Researcher: The target is a HIRAN domain-containing protein from Hydrogenovibrio, and the binder is a nanobody, numbered sequentially along its chain rather than by an antibody scheme.

Target sequence: MKTKSLVFPVKGHYYYSAQQAYDIGLLRPETPITLTPEPKNLQDKHAVQIWTHHFPCWLIGYVPRRKARFIGYLLEHDLIQNPALHYIRYRNQRLKLQLRVDYALPWKLRLDYWLSLLRF

Starting nanobody: QVQLQESGGGLVQAGGSLRLSCAASGSTFNIGQRGWYRQAPGKQRELVAVIYGDRTYYADSVKGRFTISRDNAKNTVYLQMDSLRPEDTAVYYCNAVEIGRYPFEYWGQGTQVTVSS

Predicted starting complex, target first:
Amino acid sequence: MKTKSLVFPVKGHYYYSAQQAYDIGLLRPETPITLTPEPKNLQDKHAVQIWTHHFPCWLIGYVPRRKARFIGYLLEHDLIQNPALHYIRYRNQRLKLQLRVDYALPWKLRLDYWLSLLRF
Amino acid sequence: QVQLQESGGGLVQAGGSLRLSCAASGSTFNIGQRGWYRQAPGKQRELVAVIYGDRTYYADSVKGRFTISRDNAKNTVYLQMDSLRPEDTAVYYCNAVEIGRYPFEYWGQGTQVTVSS
Repeated sequence: MKTKSLVFPVKGHYYYSAQQAYDIGLLRPETPITLTPEPKNLQDKHAVQIWTHHFPCWLIGYVPRRKARFIGYLLEHDLIQNPALHYIRYRNQRLKLQLRVDYALPWKLRLDYWLSLLRF
Repeated sequence: QVQLQESGGGLVQAGGSLRLSCAASGSTFNIGQRGWYRQAPGKQRELVAVIYGDRTYYADSVKGRFTISRDNAKNTVYLQMDSLRPEDTAVYYCNAVEIGRYPFEYWGQGTQVTVSS
């Protein structure tokens, strides 16, 4: 089974602790993160939080809505490997962050996921 | 599962001191990181200090004036605030982060600190 990668932006980081984490030098390429399902989220039951993994542990944003269901599926099945920051840019007082998530998805679980999308 | 209660806020003159307390109750076994944040009117909530075990971090604006500490027997964290300035006026919130497979955070209700000139 081959490992694949997803790269996607951090969403909503303006409203959380991303700027604070950047200012102290915590956010670098390969900085480990923790992905945390938020099933009680009133806006999206598939929401997945992004936390810095090491002290200080801060919520820095969310997985994009269109990626959240798939990332949540991978988390449920323990299929994610080495989630980390991929790209950090700070210019003109704007912070841009991307994550990289590696995973291996067996064909049976790929089919199971595809079928789950048909059920909503 | 975890409740946080701040106390110790109030009115103090510039240059004075206050000590805030944040008692945690409930299922506190996995609480690792504790912290203090503050929110002034019209501004976003900002970090004041965090502690996890022996490690601490302070916002630049309070370094040398504020000290975070903890008493594990009482499940309480403290914020000693010295050399207070009018710009320290805010609602102070304590925070606790449960450390495990997935982090989860709890917030207190806040305590008002007002520093008069």

Where do they meet?

Modeller: The site centres on the target's F55, P56, C57 and W58 loop and on strand residues T34 to P37 and W51, with Q20, I24, L75 and D78 also involved. All structures and binding effects here come from prediction, not laboratory measurement.

Researcher: Is binding better after Y102N, or not?

Modeller: It's predicted to be worse. In the binder's CDR3, Y102 lies against target L35, T36 and P37, which the smaller, polar asparagine hardly reaches. The backbone hydrogen bond from binder L47 to target Q20 also disappears.

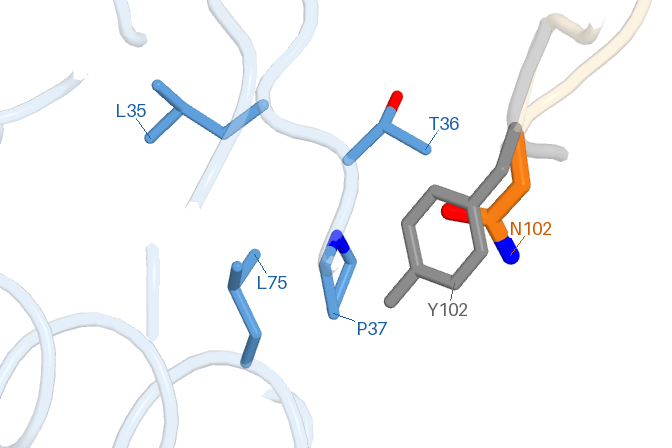
Y102N beside target L35, T36 and P37, with the old side chain gray, the new one orange and target residues blue. These views use one predicted model apiece and draw its polar contacts as dashes; a bond that most other predictions lack is treated as absent in the text.

Researcher: If Q33Y were adopted, would it be worth keeping?

Modeller: No, predicted binding declines sharply. Q33, in CDR1, rests against target F55, P56 and C57 and hydrogen-bonds to the C57 backbone. The variant cannot be placed reliably, perhaps because a bulky ring cannot reproduce that amide's fit.

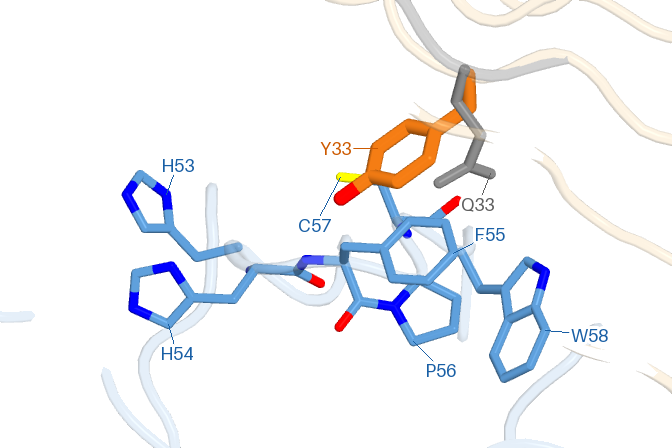
Q33Y laid onto the earlier design's pose, near target F55, P56, C57 and W58.

Researcher: Would R55S count as affinity-maturing?

Modeller: No, computed affinity stays about flat. Both arginine and serine at this CDR2 position touch target F55, suggesting that the long, charged side chain adds little. The starting design remains the incumbent.

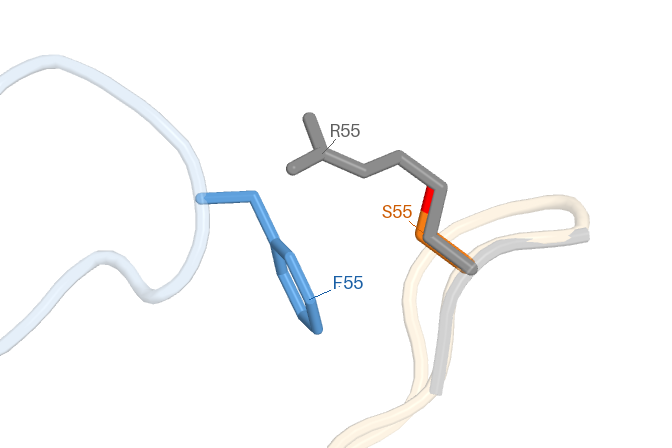
R55S beside target F55.

Researcher: How would binding shift with Q33R?

Modeller: It is expected to weaken greatly. No dependable pose emerges to replace glutamine's hold on target F55 to C57. Arginine can donate hydrogen bonds too, so its length or charge may be the obstacle.

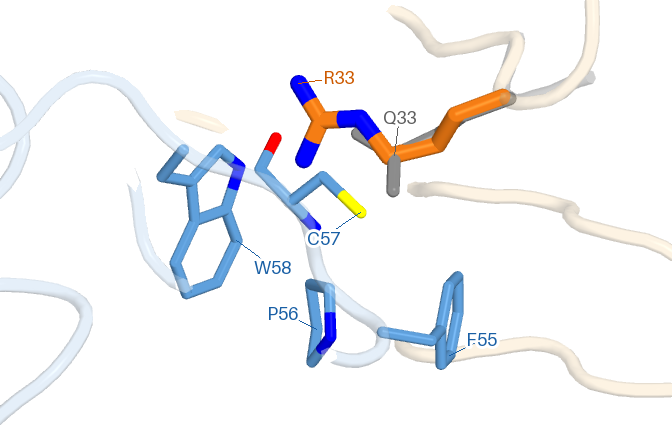
Q33R superimposed on the earlier design's pose, with target F55 to W58.

Researcher: Would the Y102R variant be preferred over the incumbent?

Modeller: No, the incumbent is predicted to bind far better. Arginine keeps contact with target P37 but loses L35 and T36. A flexible, charged chain seems a poor substitute for a flat ring on this strand.

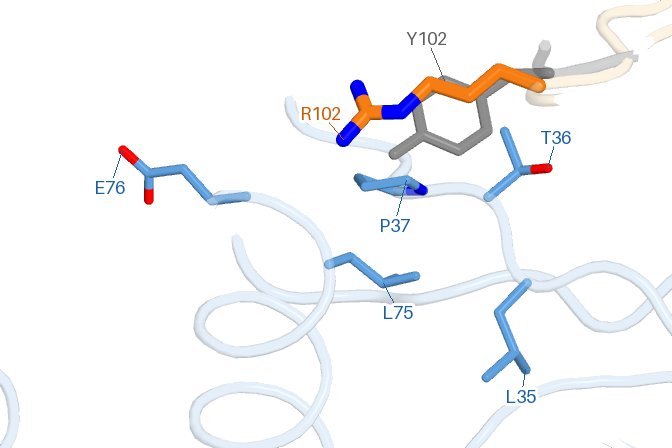
Y102R with target L35, T36, P37, L75 and E76.

Researcher: Is the binder improved by R55M/R101K/Y102M?

Modeller: It appears not; modelled binding worsens. M55 still touches target F55. In CDR3, K101 preserves the salt bridge to target D78 but loses arginine's hydrogen bond to the L75 backbone. M102 lets go of target L35, while binder P103 gains contact with T36. Either loss could matter, but neither is isolated.

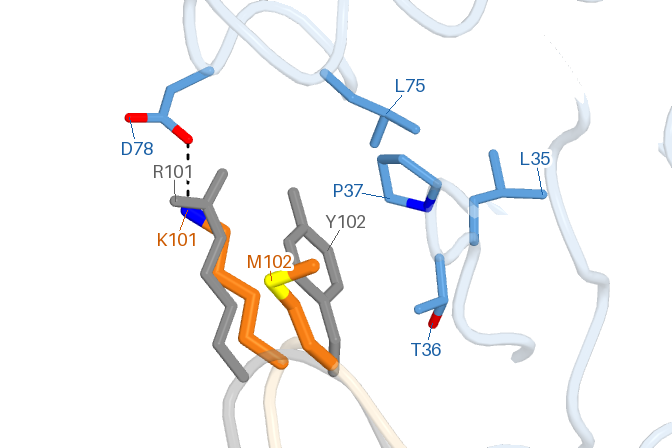
Y102M and R101K near target L35, T36, P37, L75 and D78.

Researcher: Is binding better after T56I?

Modeller: Better, yes, by prediction, and this becomes the incumbent. Either side chain at this CDR2 position only grazes target F55, and binder L47 stops nestling against target Q20. The contacts don't explain the gain.

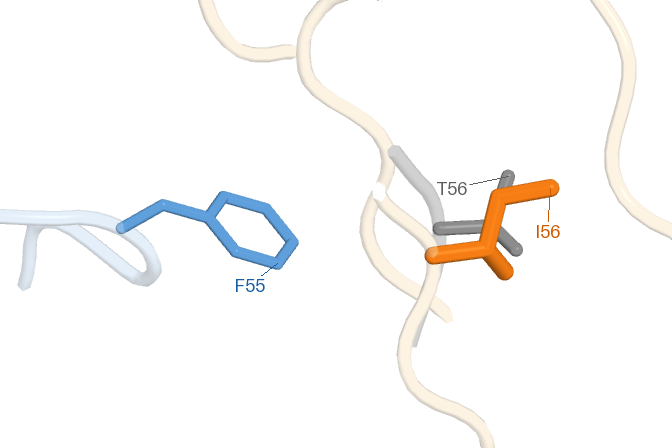
T56I beside target F55.

Researcher: Would Q33L/V50M/Y102S be worth keeping?

Modeller: No, computed binding declines steeply, with no trustworthy pose. Leucine cannot make Q33's side-chain hydrogen bond to target C57, methionine lengthens a CDR2 residue that sits against F55 and P56, and serine removes the ring lying on L35 to P37. Their separate effects are unknown.

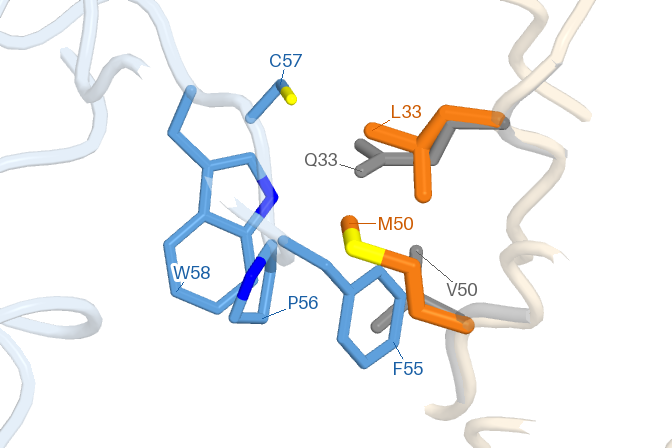
Q33L and V50M laid onto the earlier design's pose, beside target F55 to W58.

Researcher: With I56 in place, would Y102R mature affinity?

Modeller: No, it severely erodes predicted affinity. Arginine again retains only target P37, and this time neighbouring binder R101 loses its hydrogen bond to the target's L75 backbone.

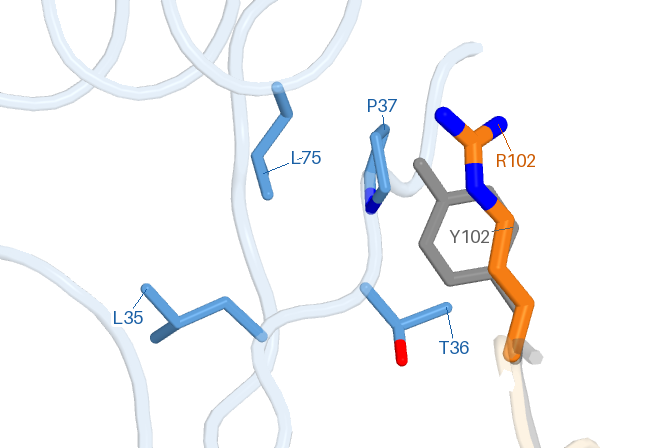
Y102R near target L35, T36, P37 and L75.

Researcher: How would binding shift if the binder took on Y102L?

Modeller: It would weaken greatly, according to the prediction. The pose is too uncertain to assign contacts to leucine. I infer that hydrophobicity alone does not replace tyrosine's fit against target L35 to P37.

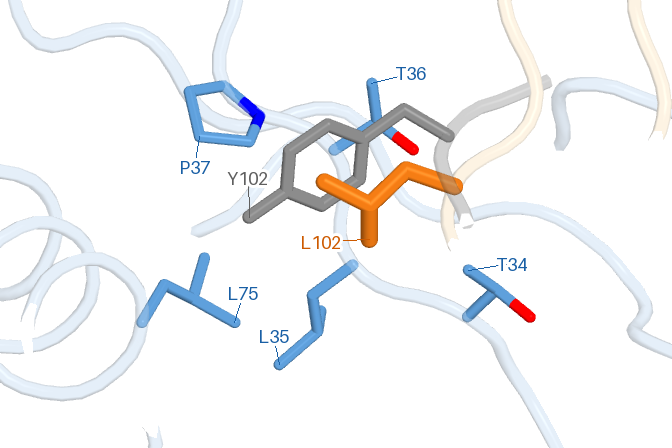
Y102L with target T34 to P37 and L75.

Researcher: Would I51Y/Y52E/P103N be preferred over the incumbent?

Modeller: Yes, it is predicted to bind better, so all three substitutions join T56I. In CDR2, binder position 51 still only brushes target F55, while E52 maintains the contact tyrosine has with that ring. In CDR3, N103 keeps proline's contact with target W51, gives up T34 and gains a backbone hydrogen bond to T36. Replacing proline frees a backbone NH and relaxes the loop's geometry, which may help, though no single substitution can take the credit.

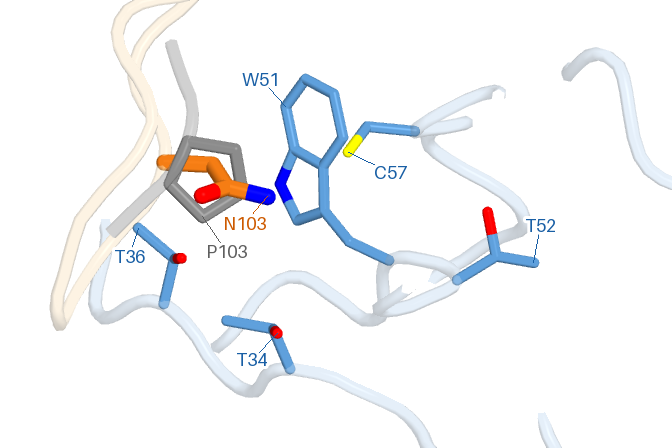
P103N among target T34, T36, W51, T52 and C57.

Researcher: Is the binder improved by Y57E/N103V/E105M?

Modeller: It appears not; computed binding is much worse. In the incumbent, CDR2's Y57 touches target I24, F55, P56 and W58, whereas glutamate reaches only F55 and P56. V103 keeps the backbone bond to target T36 but trades W51 for T34, and M105 stays against W51. Binder V97 and I99 also lose target W51 and C57, respectively. Charge beside a hydrophobic patch or a loosened CDR3 could be responsible.

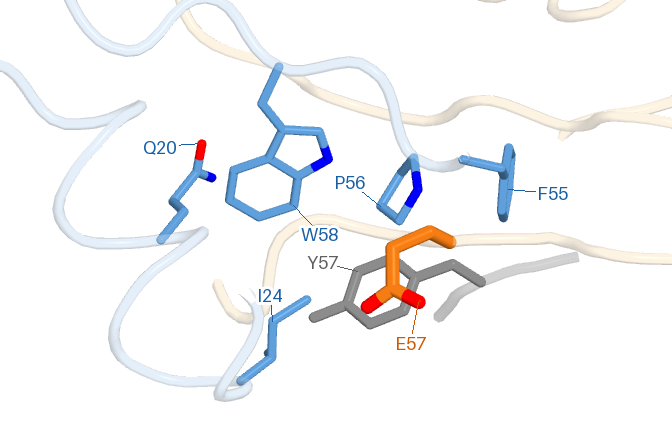
Y57E near target I24, F55, P56 and W58.

Researcher: Is binding better after Y102G/F104Q/E105Q, or not?

Modeller: It's far worse in the prediction, and the pose moves. Glycine abandons tyrosine's contacts with target T36 and P37, while binder position 104 has no stable partner before or after. Q105 gains hydrogen bonds to target T36 and W51, but binder I99 loses C57 and N103 loses W51. New hydrogen bonds evidently need not mean a better interface.

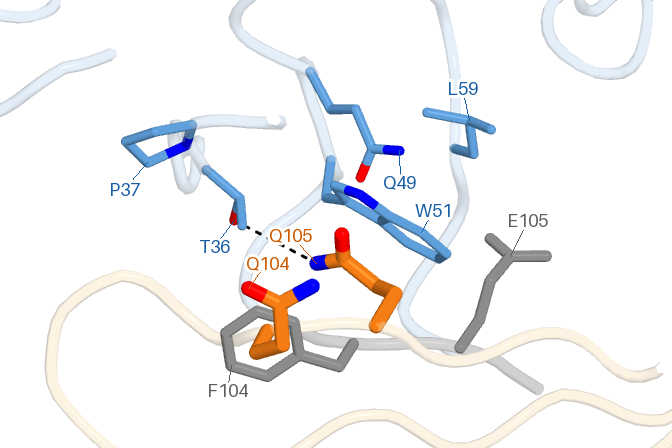
E105Q and F104Q with target T36, P37, Q49, W51 and L59.

Researcher: If Y51I/I56T/N103L were adopted, would it be worth keeping?

Modeller: No, expected binding declines. The two CDR2 reversions leave only glancing contact with target F55, as before. L103 retains target W51 and the backbone bond to T36, and adds T34. Binder F104 gains target T36, while I99 loses C57. Undoing the earlier T56I gain may contribute, but the contacts give no clear explanation.

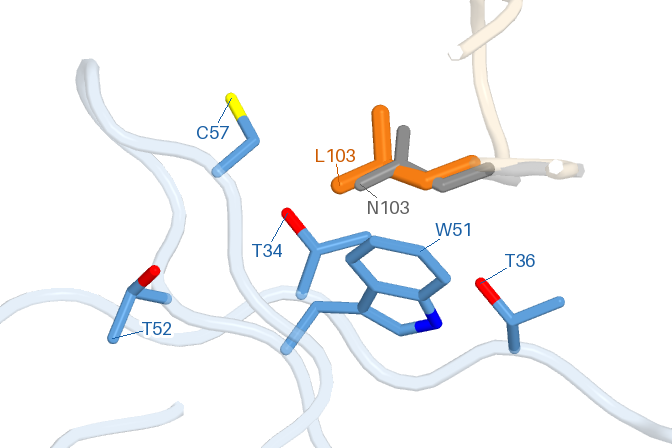
N103L among target T34, T36, W51, T52 and C57.

Researcher: Would Y102A be an affinity-maturing substitution?

Modeller: No, it erodes modelled affinity. Alanine still touches target T36 but loses P37. Aromatic rings often sit well against proline, and a methyl group probably offers too little surface.

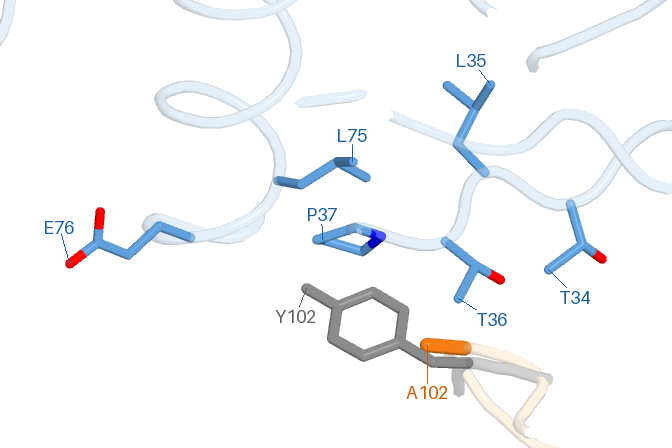
Y102A beside target T34 to P37, L75 and E76.

Researcher: How would binding shift with Y57L?

Modeller: It is predicted to strengthen, and the substitution is kept. Leucine holds target F55 and P56 while giving up I24 and W58. Glutamate has those same partners in the Y57E/N103V/E105M variant, so a compact nonpolar side chain may suit this spot, although that comparison involves other substitutions. The contacts alone don't explain the gain.

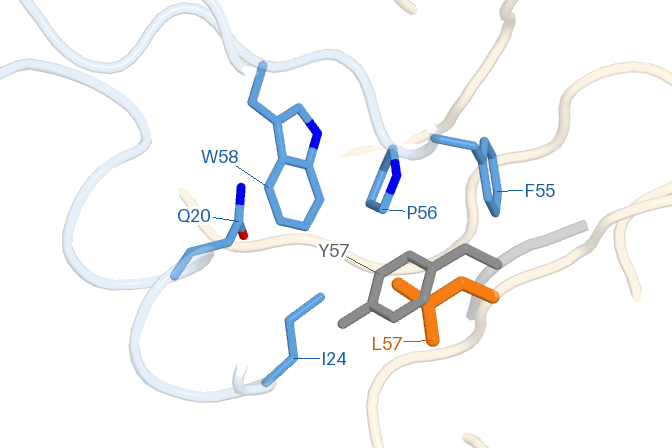
Y57L near target I24, F55, P56 and W58.

Researcher: Which design comes out best overall?

Modeller: The one carrying I51Y/Y52E/T56I/Y57L/P103N. It is predicted to bind far better than the start, with a confidently modelled interface.

Its sequence: QVQLQESGGGLVQAGGSLRLSCAASGSTFNIGQRGWYRQAPGKQRELVAVYEGDRILYADSVKGRFTISRDNAKNTVYLQMDSLRPEDTAVYYCNAVEIGRYNFEYWGQGTQVTVSS

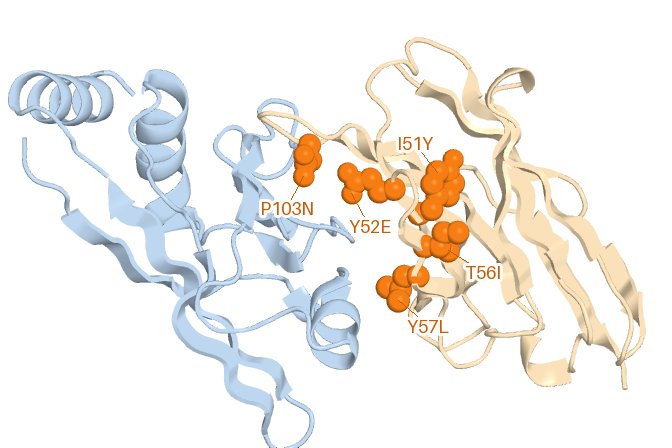
The whole final complex, with the target pale blue, the binder pale orange and side chains that differ from the start as orange spheres.

Researcher: What does this target want from a binder?

Modeller: The predictions favor a hold on both the target's F55 to W58 loop and the strand surface around T36, P37 and W51. On the loop, they favor glutamine at binder position 33, bonded to the C57 backbone, and leucine at 57 against F55 and P56. Isoleucine at binder 56 helps for unclear reasons, while 55 tolerates serine. Framework Y37 and the L47 backbone hydrogen-bond to target W58 and Q20, and R101 to the L75 backbone, though no variant isolates their worth.

On the strands, they favor tyrosine at binder 102, with V97, N103 and E105 gathered around target W51. N103 also bonds through its backbone to T36, but its benefit is seen only alongside Y51 and E52, and valine and leucine make that bond in poorer variants.

Above all, they argue against replacing binder Q33 with a bulky or positively charged residue, or exchanging the Y102 ring for a small, aliphatic or positively charged side chain.